# Fitting a nanobody to PlyM22

The starting design is a nanobody that sits against a loop-rich surface of PlyM22.

Target sequence: MARAKGLSRNMAAFLDMIGWSEIGDKLLAVSDDGYNVIVGSTPTKPKLFDDYAAHPQIYVKSVNSTAAGRYQILGKYATHYMAQLKLPDFAPASQDKIAIQLIRECKAVQLIEDGHIGRAITACKSRWASFEGAGYGQREHSIDDLISHFIAYGGVLAK

Starting binder: EVQLVESGGGVVQPGRSLRLSCAASGFTFAGYAMHWVRQAPGKGLEWIGNIYVTGKTKYNPSLKSLVTISRDDSTNTLYLQMNSLRAEDTAIYYCARPGRGIREGFDYLRSLEYWGKGTLVTVSS

This is the structural model for those sequences.
């Protein structure tokens, strides 16, 4: 569950959907709700960081990535957005705020608030490798599965 | 400097409950997972459990029904509630904080870098 304060119902559900999509239920369960997950983790061999003062900036050679946290934010993006948003740390609430800023840059905030979730997912597919159509060569979840999880997390679709 | 100071130990009768405290200083307490570990006389370290920054807890399966870990980030305090105490719960109880590295798998003890001096709990009639 997202930890930033003041989130709308749909934004919180969309963040939870991203967390499920990037991390998966089993890895979410054995970690700090995905917030301390380093890329390359599996449910049986998690790689976790325990210090939220900053993004861990760990390069994982096997997957050629520095992605970390619930939304699998790259180290260089964390550096950029923490400065831009004046975030004091990389704790759960700060990670949520970075993800929301990425969503805003995809011009998906209003789509999410209005419940046009399929369009919001499509608008954000360049930011999260696990979204259908992202094209990064990693496992992708279908838009239907993503929407089903958005609803399960309490999101409301447009009528 | 990281400091962890346990308190609340002492002699307690079997079947009673006890709450231990750990006062933390020298670091941003709210930014770390925190752990409890115990060591019974003549035995090795036994991991009790942890509490993550989100408040999510994990417990040693053998102790899960007997203990509750909580934290108060406003007072930088970690708590261990123990219920239905038995003679086998006699031990030195430590609070501990992980280091700044990556923890792989479920070897919680290896990740712990800073330890308190411990507080002795004696369960005796």
């Amino acid at each position: 569950m997202a930890r930033a304060k003041g989130l709308s119902r749909n934004m919180a559900a969309f963040l939870d959907m991203i967390g499920w999509s990037e991390i998966g239920d089993k890895l979410l369960a054995v970690s700090d709700d995905g917030y301390n997950v380093i890329v390359g983790s599996t449910p049986t061999k998690p790689k976790l960081f325990d210090d939220y003062a900053a993004h861990p900036q760990i390069y994982v050679k096997s997957v050629n990535s520095t992605a970390a946290g619930r939304y699998q934010i790259l180290g260089k993006y964390a550096t950029h957005y923490m400065a831009q948003l004046k975030l004091p740390d990389f704790a759960p609430a700060s990670q949520d705020k970075i993800a929301i800023q990425l969503i805003r840059e995809c011009k998906a905030v209003q789509l999410i608030e209005d419940g046009h979730i399929g369009r919001a997912i499509t608008a954000c597919k360049s930011r999260w490798a696990s979204f259908e159509g992202a094209g990064y060569g990693q496992r992708e979840h279908s838009i239907d599965d993503l929407i089903s999880h958005f609803i399960a997390y309490g999101g409301v679709l447009a009528k | 400097e990281v400091q962890l100071v346990e308190s609340g130990g002492g002699v307690v009768q079997p079947g009673r409950s006890l709450r231990l405290s750990c006062a933390a200083s020298g670091f941003t307490f709210a930014g770390y997972a925190m752990h409890w570990v115990r060591q019974a006389p003549g035995k090795g370290l036994e991991w009790i459990g942890n509490i993550y920054v989100t408040g999510k807890t994990k417990y040693n399966p053998s102790l899960k029904s007997l203990v509750t870990i909580s934290r108060d980030d406003s007072t930088n305090t970690l708590y261990l509630q123990m219920n239905s105490l038995r003679a086998e719960d006699t031990a030195i109880y430590y609070c501990a904080r992980p280091g700044r590295g990556i923890r792989e798998g479920f070897d919680y003890l290896r990740s712990l870098e800073y330890w308190g001096k411990g507080t002795l709990v004696t369960v005796s009639s």

The binder's CDR1 loop meets target Asp51 and Tyr52, CDR2 settles around target Asp32, and CDR3 follows target Pro46 to Asp51, partly through backbone hydrogen bonds. Numbering is sequential along each chain, not by an antibody scheme.

All structures and binding outcomes here are computational predictions, and none has been measured. Each binder mutant is built from and compared with the working design, meaning the best so far.

## 1. Ala33→Ile/Arg100→Leu

Q: What do hydrophobic replacements in CDR1 and CDR3 do?

A: Predicted affinity falls sharply. Binder Ala33 only grazes target Asp50, but binder Arg100 forms a salt bridge with target Asp51, which leucine cannot do. The mutant has no reliable modelled placement, so losing that bridge is only one possible cause.

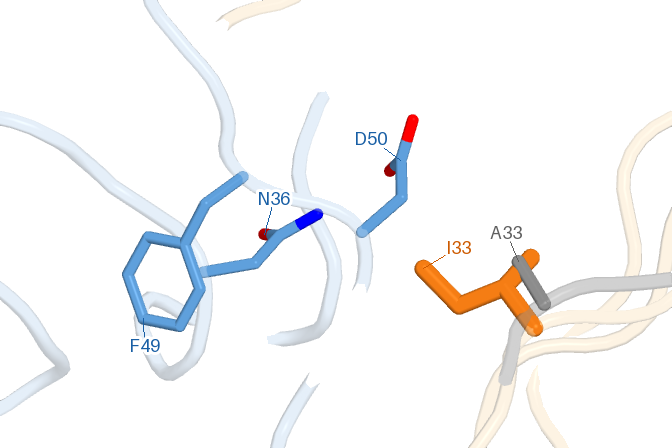
Ala33→Ile is shown with the old side chain in gray, the new one in orange, and target Asn36, Phe49 and Asp50 in blue. These views use one predicted model apiece and draw its polar contacts as dashes; only those that persist from model to model count as bonds in the text.

## 2. Val53→Leu/Glu104→Trp

Q: How do larger side chains fare here?

A: They are predicted to be severely damaging. Binder Val53 rests against target Tyr52 and Pro92, while binder Glu104 skims target Pro46 and Lys47. Either replacement might crowd the interface, but the mutant's position is too uncertain to tell.

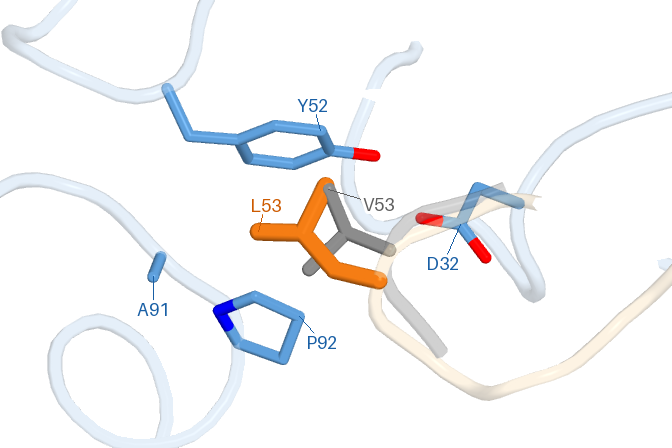
Val53→Leu is shown with target Asp32, Tyr52 and Pro92.

## 3. Gly105→Leu

Q: What happens when this CDR3 glycine gains a side chain?

A: Predicted binding is weaker. A backbone hydrogen bond with target Pro46 gives way to leucine packing there. Binder Arg103 gains contact with target Leu48, but binder Phe106 loses its packing against target Val30 and Pro46. Glycine probably permits a loop shape that seats its aromatic neighbor.

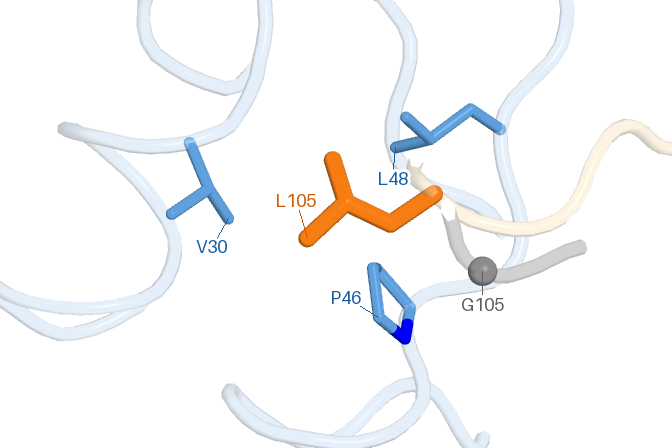
Gly105→Leu is shown with target Val30, Pro46 and Leu48.

## 4. Thr54→Ser/Gly105→Ser

Q: Does serine suit these positions?

A: The pair is expected to hurt greatly, and yields no dependable pose. Binder Thr54 nestles among target Arg3, Asp32, Tyr35 and Pro92, hydrogen bonding to the aspartate. Serine keeps the hydroxyl but lacks a methyl group for packing. Replacing binder Gly105 may also disturb CDR3 again.

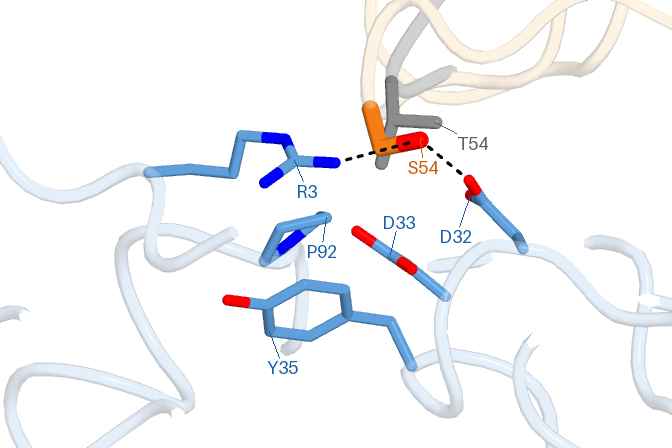
Thr54→Ser is shown with target Arg3, Asp32, Tyr35 and Pro92.

## 5. Lys56→Thr/Arg103→Lys

Q: What follows from changing these basic residues?

A: Predicted affinity rises, and this becomes the working design. Binder Lys56 forms a salt bridge with target Asp33 and hydrogen bonds to the backbone of target Leu28, Ala29 and Ser31; threonine merely brushes the surface. Binder Lys103 keeps the backbone bond with target Leu48 but loses arginine's salt bridge to target Asp50. These losses do not explain the gain.

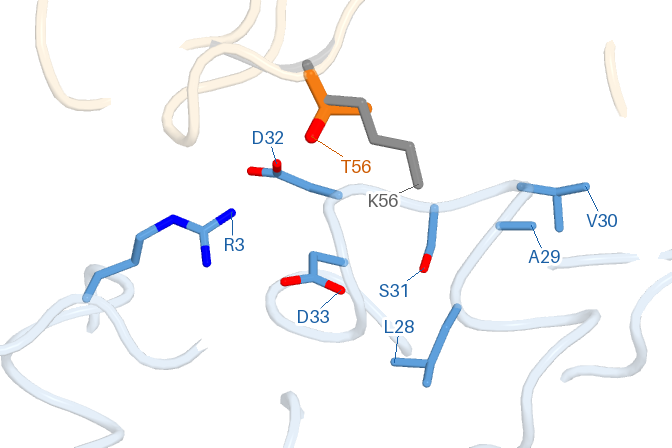
Lys56→Thr is shown with target Arg3 and Leu28 through Asp33.

## 6. Tyr52→Asp/Thr56→Ser

Q: How does a less bulky, more acidic CDR2 fare?

A: The predicted effect is strongly negative. Binder Tyr52 lies against target Ser31 and Asp32, whereas binder Thr56 hardly engages. Aspartate would remove the ring and bring like charges together, a plausible explanation that lacks a trustworthy mutant structure to support it.

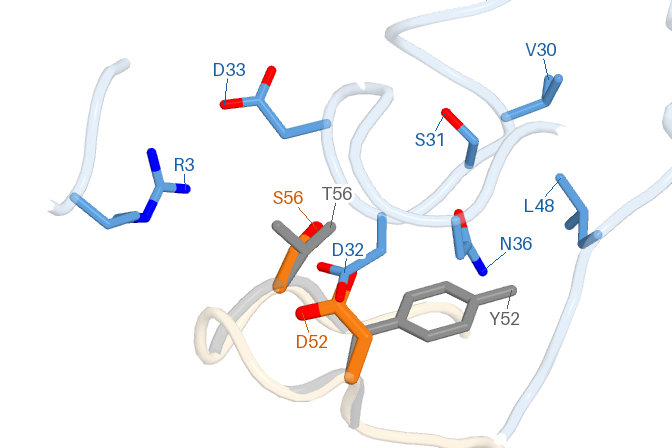
Tyr52→Asp/Thr56→Ser is overlaid on the working design's pose, near target Arg3, Ser31, Asp32 and Asp33.

## 7. Gly99→Lys/Lys103→Ile

Q: What if CDR3's lysine moves and isoleucine fills its place?

A: This is expected to hurt. Binder Lys99, like the glycine, only skirts target Asp50. Binder Ile103 retains the backbone bond with target Leu48 and adds packing against target Asp50. Lost flexibility or a nonpolar group beside an acid could be responsible.

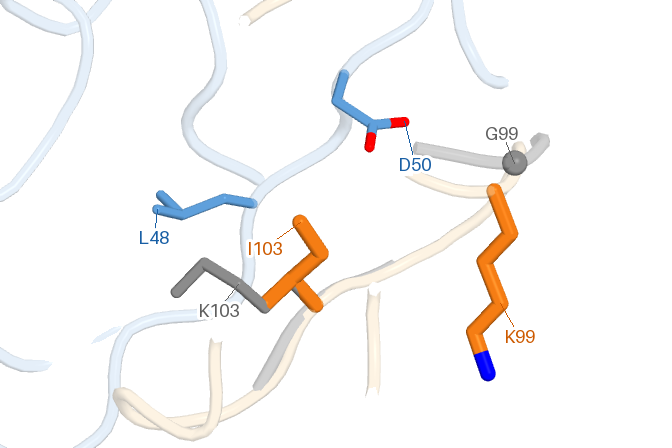
Gly99→Lys/Lys103→Ile is shown with target Leu48 and Asp50.

## 8. Val53→Arg/Thr56→Asn

Q: How does CDR2 respond to more polar side chains?

A: Predicted binding is much weaker, with no credible placement. In the working design, binder Val53 contacts target Tyr52 and Pro92 while its backbone bonds to target Asp32. Together with mutant 2, this suggests a site suited to a compact side chain, though neither mutant isolates it.

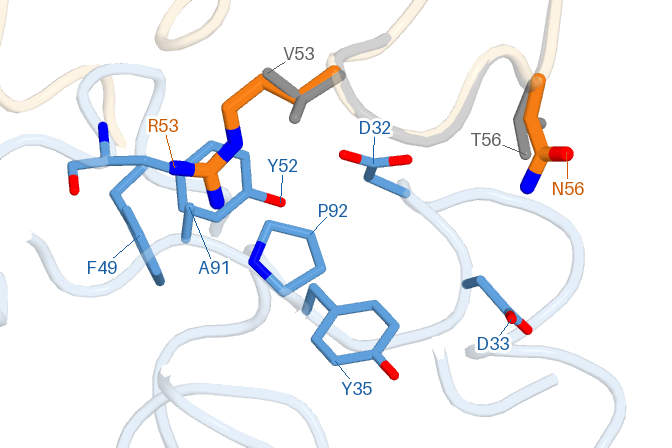
Val53→Arg/Thr56→Asn is overlaid on the working design's pose, near target Asp32, Tyr52 and Pro92.

## 9. Ile102→Val

Q: Does trimming one carbon matter?

A: It is predicted to be tolerated, with essentially no change, and the working design keeps isoleucine. Valine preserves packing against target Lys47 and Ile58 and also meets target Ile38. Either branched hydrophobic residue appears to suit this patch.

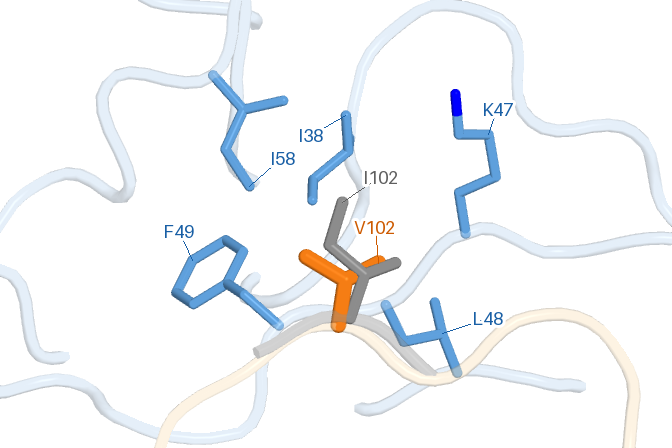
Ile102→Val is shown with target Ile38, Lys47 and Ile58.

## 10. Ala33→Lys/Arg100→Tyr

Q: What if a positive charge shifts from CDR3 to CDR1?

A: Predicted affinity falls steeply, and the complex cannot be modelled reliably. Binder Ala33 has no steady contact beforehand, and tyrosine cannot reproduce binder Arg100's salt bridge to target Asp51. As in mutant 1, losing that bridge cannot be separated from enlarging the alanine.

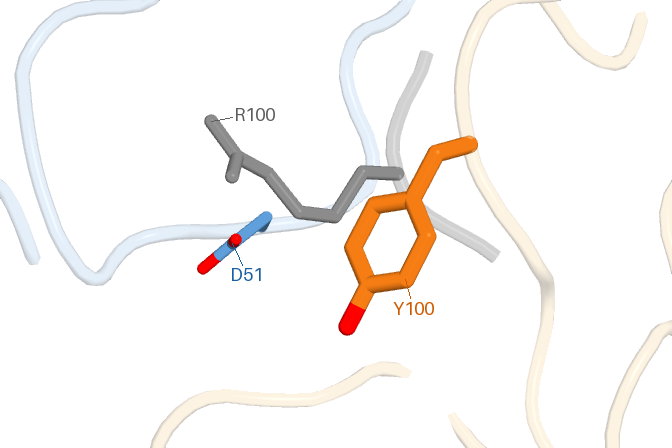
Arg100→Tyr is overlaid on the working design's pose, beside target Asp51.

## 11. Tyr32→Ser/Ala33→Phe

Q: What comes of moving CDR1's ring one position along?

A: The move is predicted to be highly damaging. Serine loses binder Tyr32's packing and hydrogen bond with target Asp51. Binder Phe33 reaches target Asn36, Asp50 and Tyr52, but binder Thr54 loses contact with target Pro92. The new bulk may shift the neighboring loop.

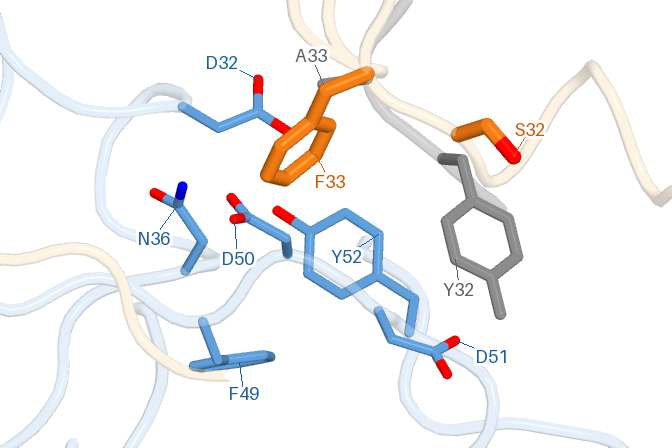
Tyr32→Ser/Ala33→Phe is shown with target Asn36, Asp50, Asp51 and Tyr52.

## 12. Lys58→Asn/Lys103→Gly

Q: How do short, neutral residues compare with these lysines?

A: Their predicted effect is negative. Binder Lys58 hydrogen bonds to the backbone of target Ala29 and leans on target Val30; asparagine keeps only a faint touch, probably for lack of reach. Binder Gly103 preserves the backbone bond with target Leu48, though its flexibility could also carry a cost.

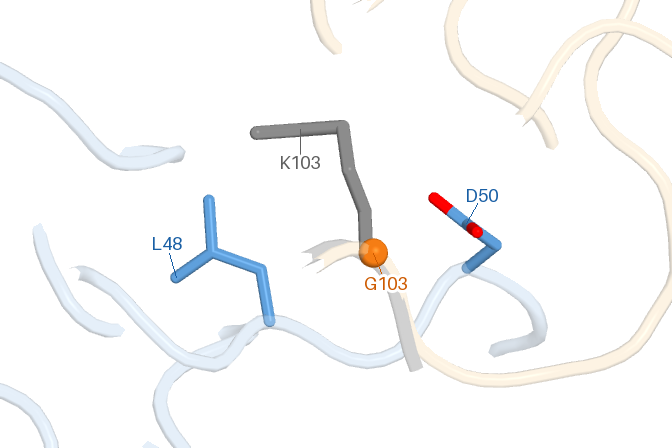
Lys103→Gly is shown with target Leu48 and Asp50.

## 13. Pro98→Arg

Q: What does arginine do near the base of CDR3?

A: It is expected to hurt. Arginine keeps proline's contact with target Asp50 and adds a salt bridge, but binder Arg100 stops packing against target Asp51. Proline's rigidity may do more for the loop than an extra charge pair.

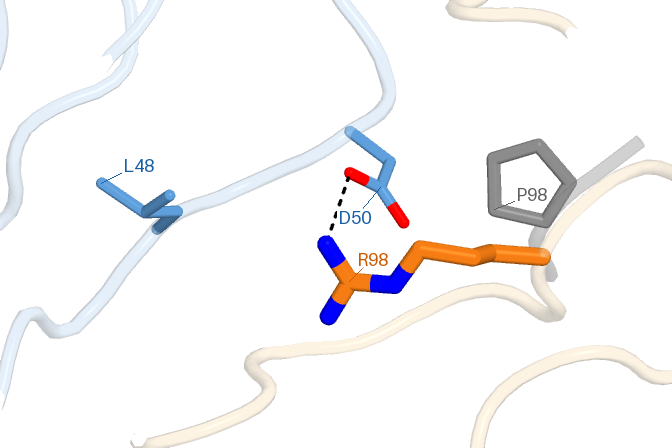
Pro98→Arg is shown with target Leu48 and Asp50.

## 14. Gly31→His

Q: What does histidine do in CDR1?

A: Predicted binding is much stronger, making this the working design. Binder Gly31 by now only brushes target Asp50, Asp51 and Tyr52. Histidine restores the starting design's backbone bond with target Tyr52, fits against target Tyr52, Ala53 and Asp89, and hydrogen bonds to that aspartate. Its polar ring seems to supply both shape and a partner for the acid. Binder Tyr32 also gains packing against target Asp50.

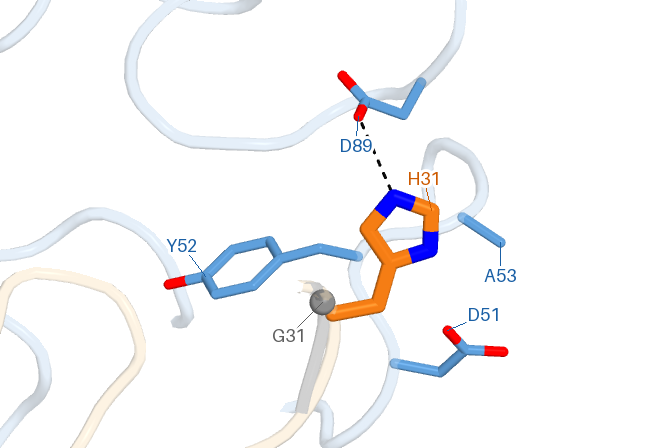
Gly31→His is shown with target Tyr52, Ala53 and Asp89.

## 15. His31→Lys/Lys58→Asn

Q: What if CDR1 gains a lysine while CDR2 loses one?

A: Predicted affinity falls markedly. Binder Lys31 forms a salt bridge with target Asp89 but gives up histidine's contacts with target Tyr52 and Ala53. Binder Tyr32 loses its packing against target Asp50 and hydrogen bond to target Asp51, while binder Asn58 scarcely reaches target Ala29 and Val30. Charge seems a poor substitute for the ring's fit, although both mutations may contribute.

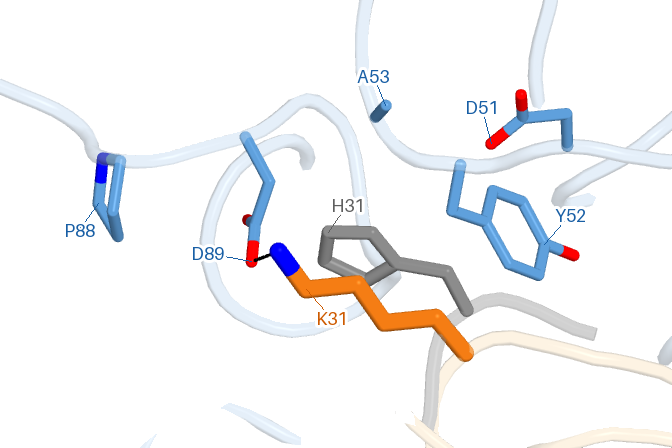
His31→Lys is shown with target Tyr52, Ala53 and Asp89.

## 16. Gly101→Ser

Q: How does a small polar side chain fare within CDR3?

A: It is predicted to be damaging. Binder Gly101 makes a backbone-to-backbone hydrogen bond with target Asp50, whereas serine only grazes target Leu48 and Asp50. That close approach may depend on glycine's conformational freedom.

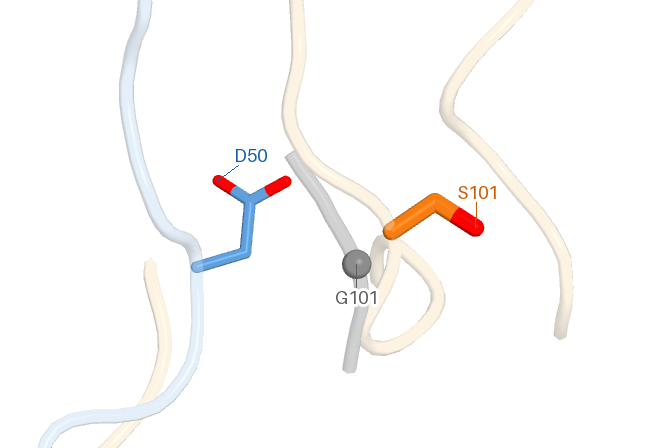
Gly101→Ser is shown with target Asp50.

## 17. Tyr32→Phe/Lys103→Met

Q: What follows from removing a hydroxyl and a charge?

A: The pair is predicted to be advantageous and joins the working design. Binder Phe32 still lies against target Asp50 and Asp51, without tyrosine's hydrogen bond. Binder Met103 keeps the backbone bond with target Leu48, and the backbone of binder Gly101 gains a further hydrogen bond to target Asp50. CDR3 may sit more snugly, but neither mutation can be credited alone.

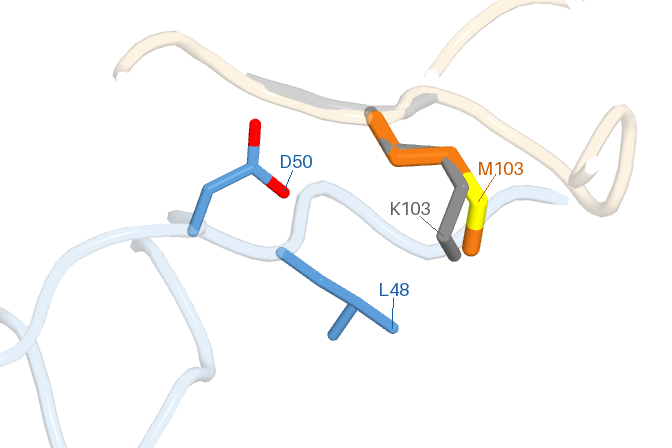
Lys103→Met is shown with target Leu48 and Asp50.

## The resulting design

Mutant 17 is the best overall, with predicted binding far stronger than the starting design's and a confidently modelled interface. Relative to the start, it carries Gly31→His/Tyr32→Phe/Lys56→Thr/Arg103→Met.

Final binder: EVQLVESGGGVVQPGRSLRLSCAASGFTFAHFAMHWVRQAPGKGLEWIGNIYVTGTTKYNPSLKSLVTISRDDSTNTLYLQMNSLRAEDTAIYYCARPGRGIMEGFDYLRSLEYWGKGTLVTVSS

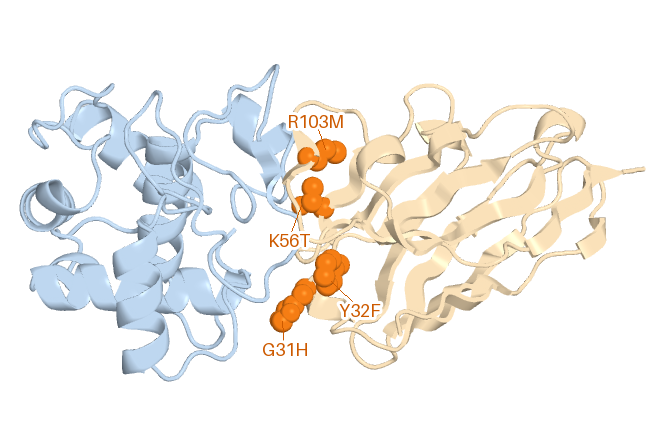
The whole final complex shows the target in pale blue and the binder in pale orange, with side chains that differ from the start as orange spheres.

## What PlyM22 wants from a binder

In CDR1, the predictions favor histidine at binder position 31, against target Tyr52, Ala53 and Asp89; this is the only gain traced to a single mutation. Paired mutations suggest an aromatic ring at binder position 32, over target Asp50 and Asp51, and a small residue at 33.

In CDR2, they favor keeping aromatic binder Tyr52 against target Ser31 and Asp32, compact binder Val53 and Thr54 by target Pro92, and long binder Lys58 reaching target Ala29. This evidence also comes from paired mutations.

In CDR3, they favor preserving the backbone bonds with target Pro46, Leu48 and Asp50, along with binder Pro98, Gly101 and Gly105, which probably shape the loop. Binder Arg100 supplies a positive partner for target Asp51, and binder Phe106 covers target Val30 and Pro46. Binder position 102 accepts isoleucine or valine, while 103 keeps its backbone bond with every residue tried.

The predictions argue against replacing those loop-shaping residues, enlarging binder positions 33 or 53, or putting an acid beside target Asp32. They also caution against chasing salt bridges on this acidic surface: new ones can accompany weaker predicted binding when neighboring contacts are lost.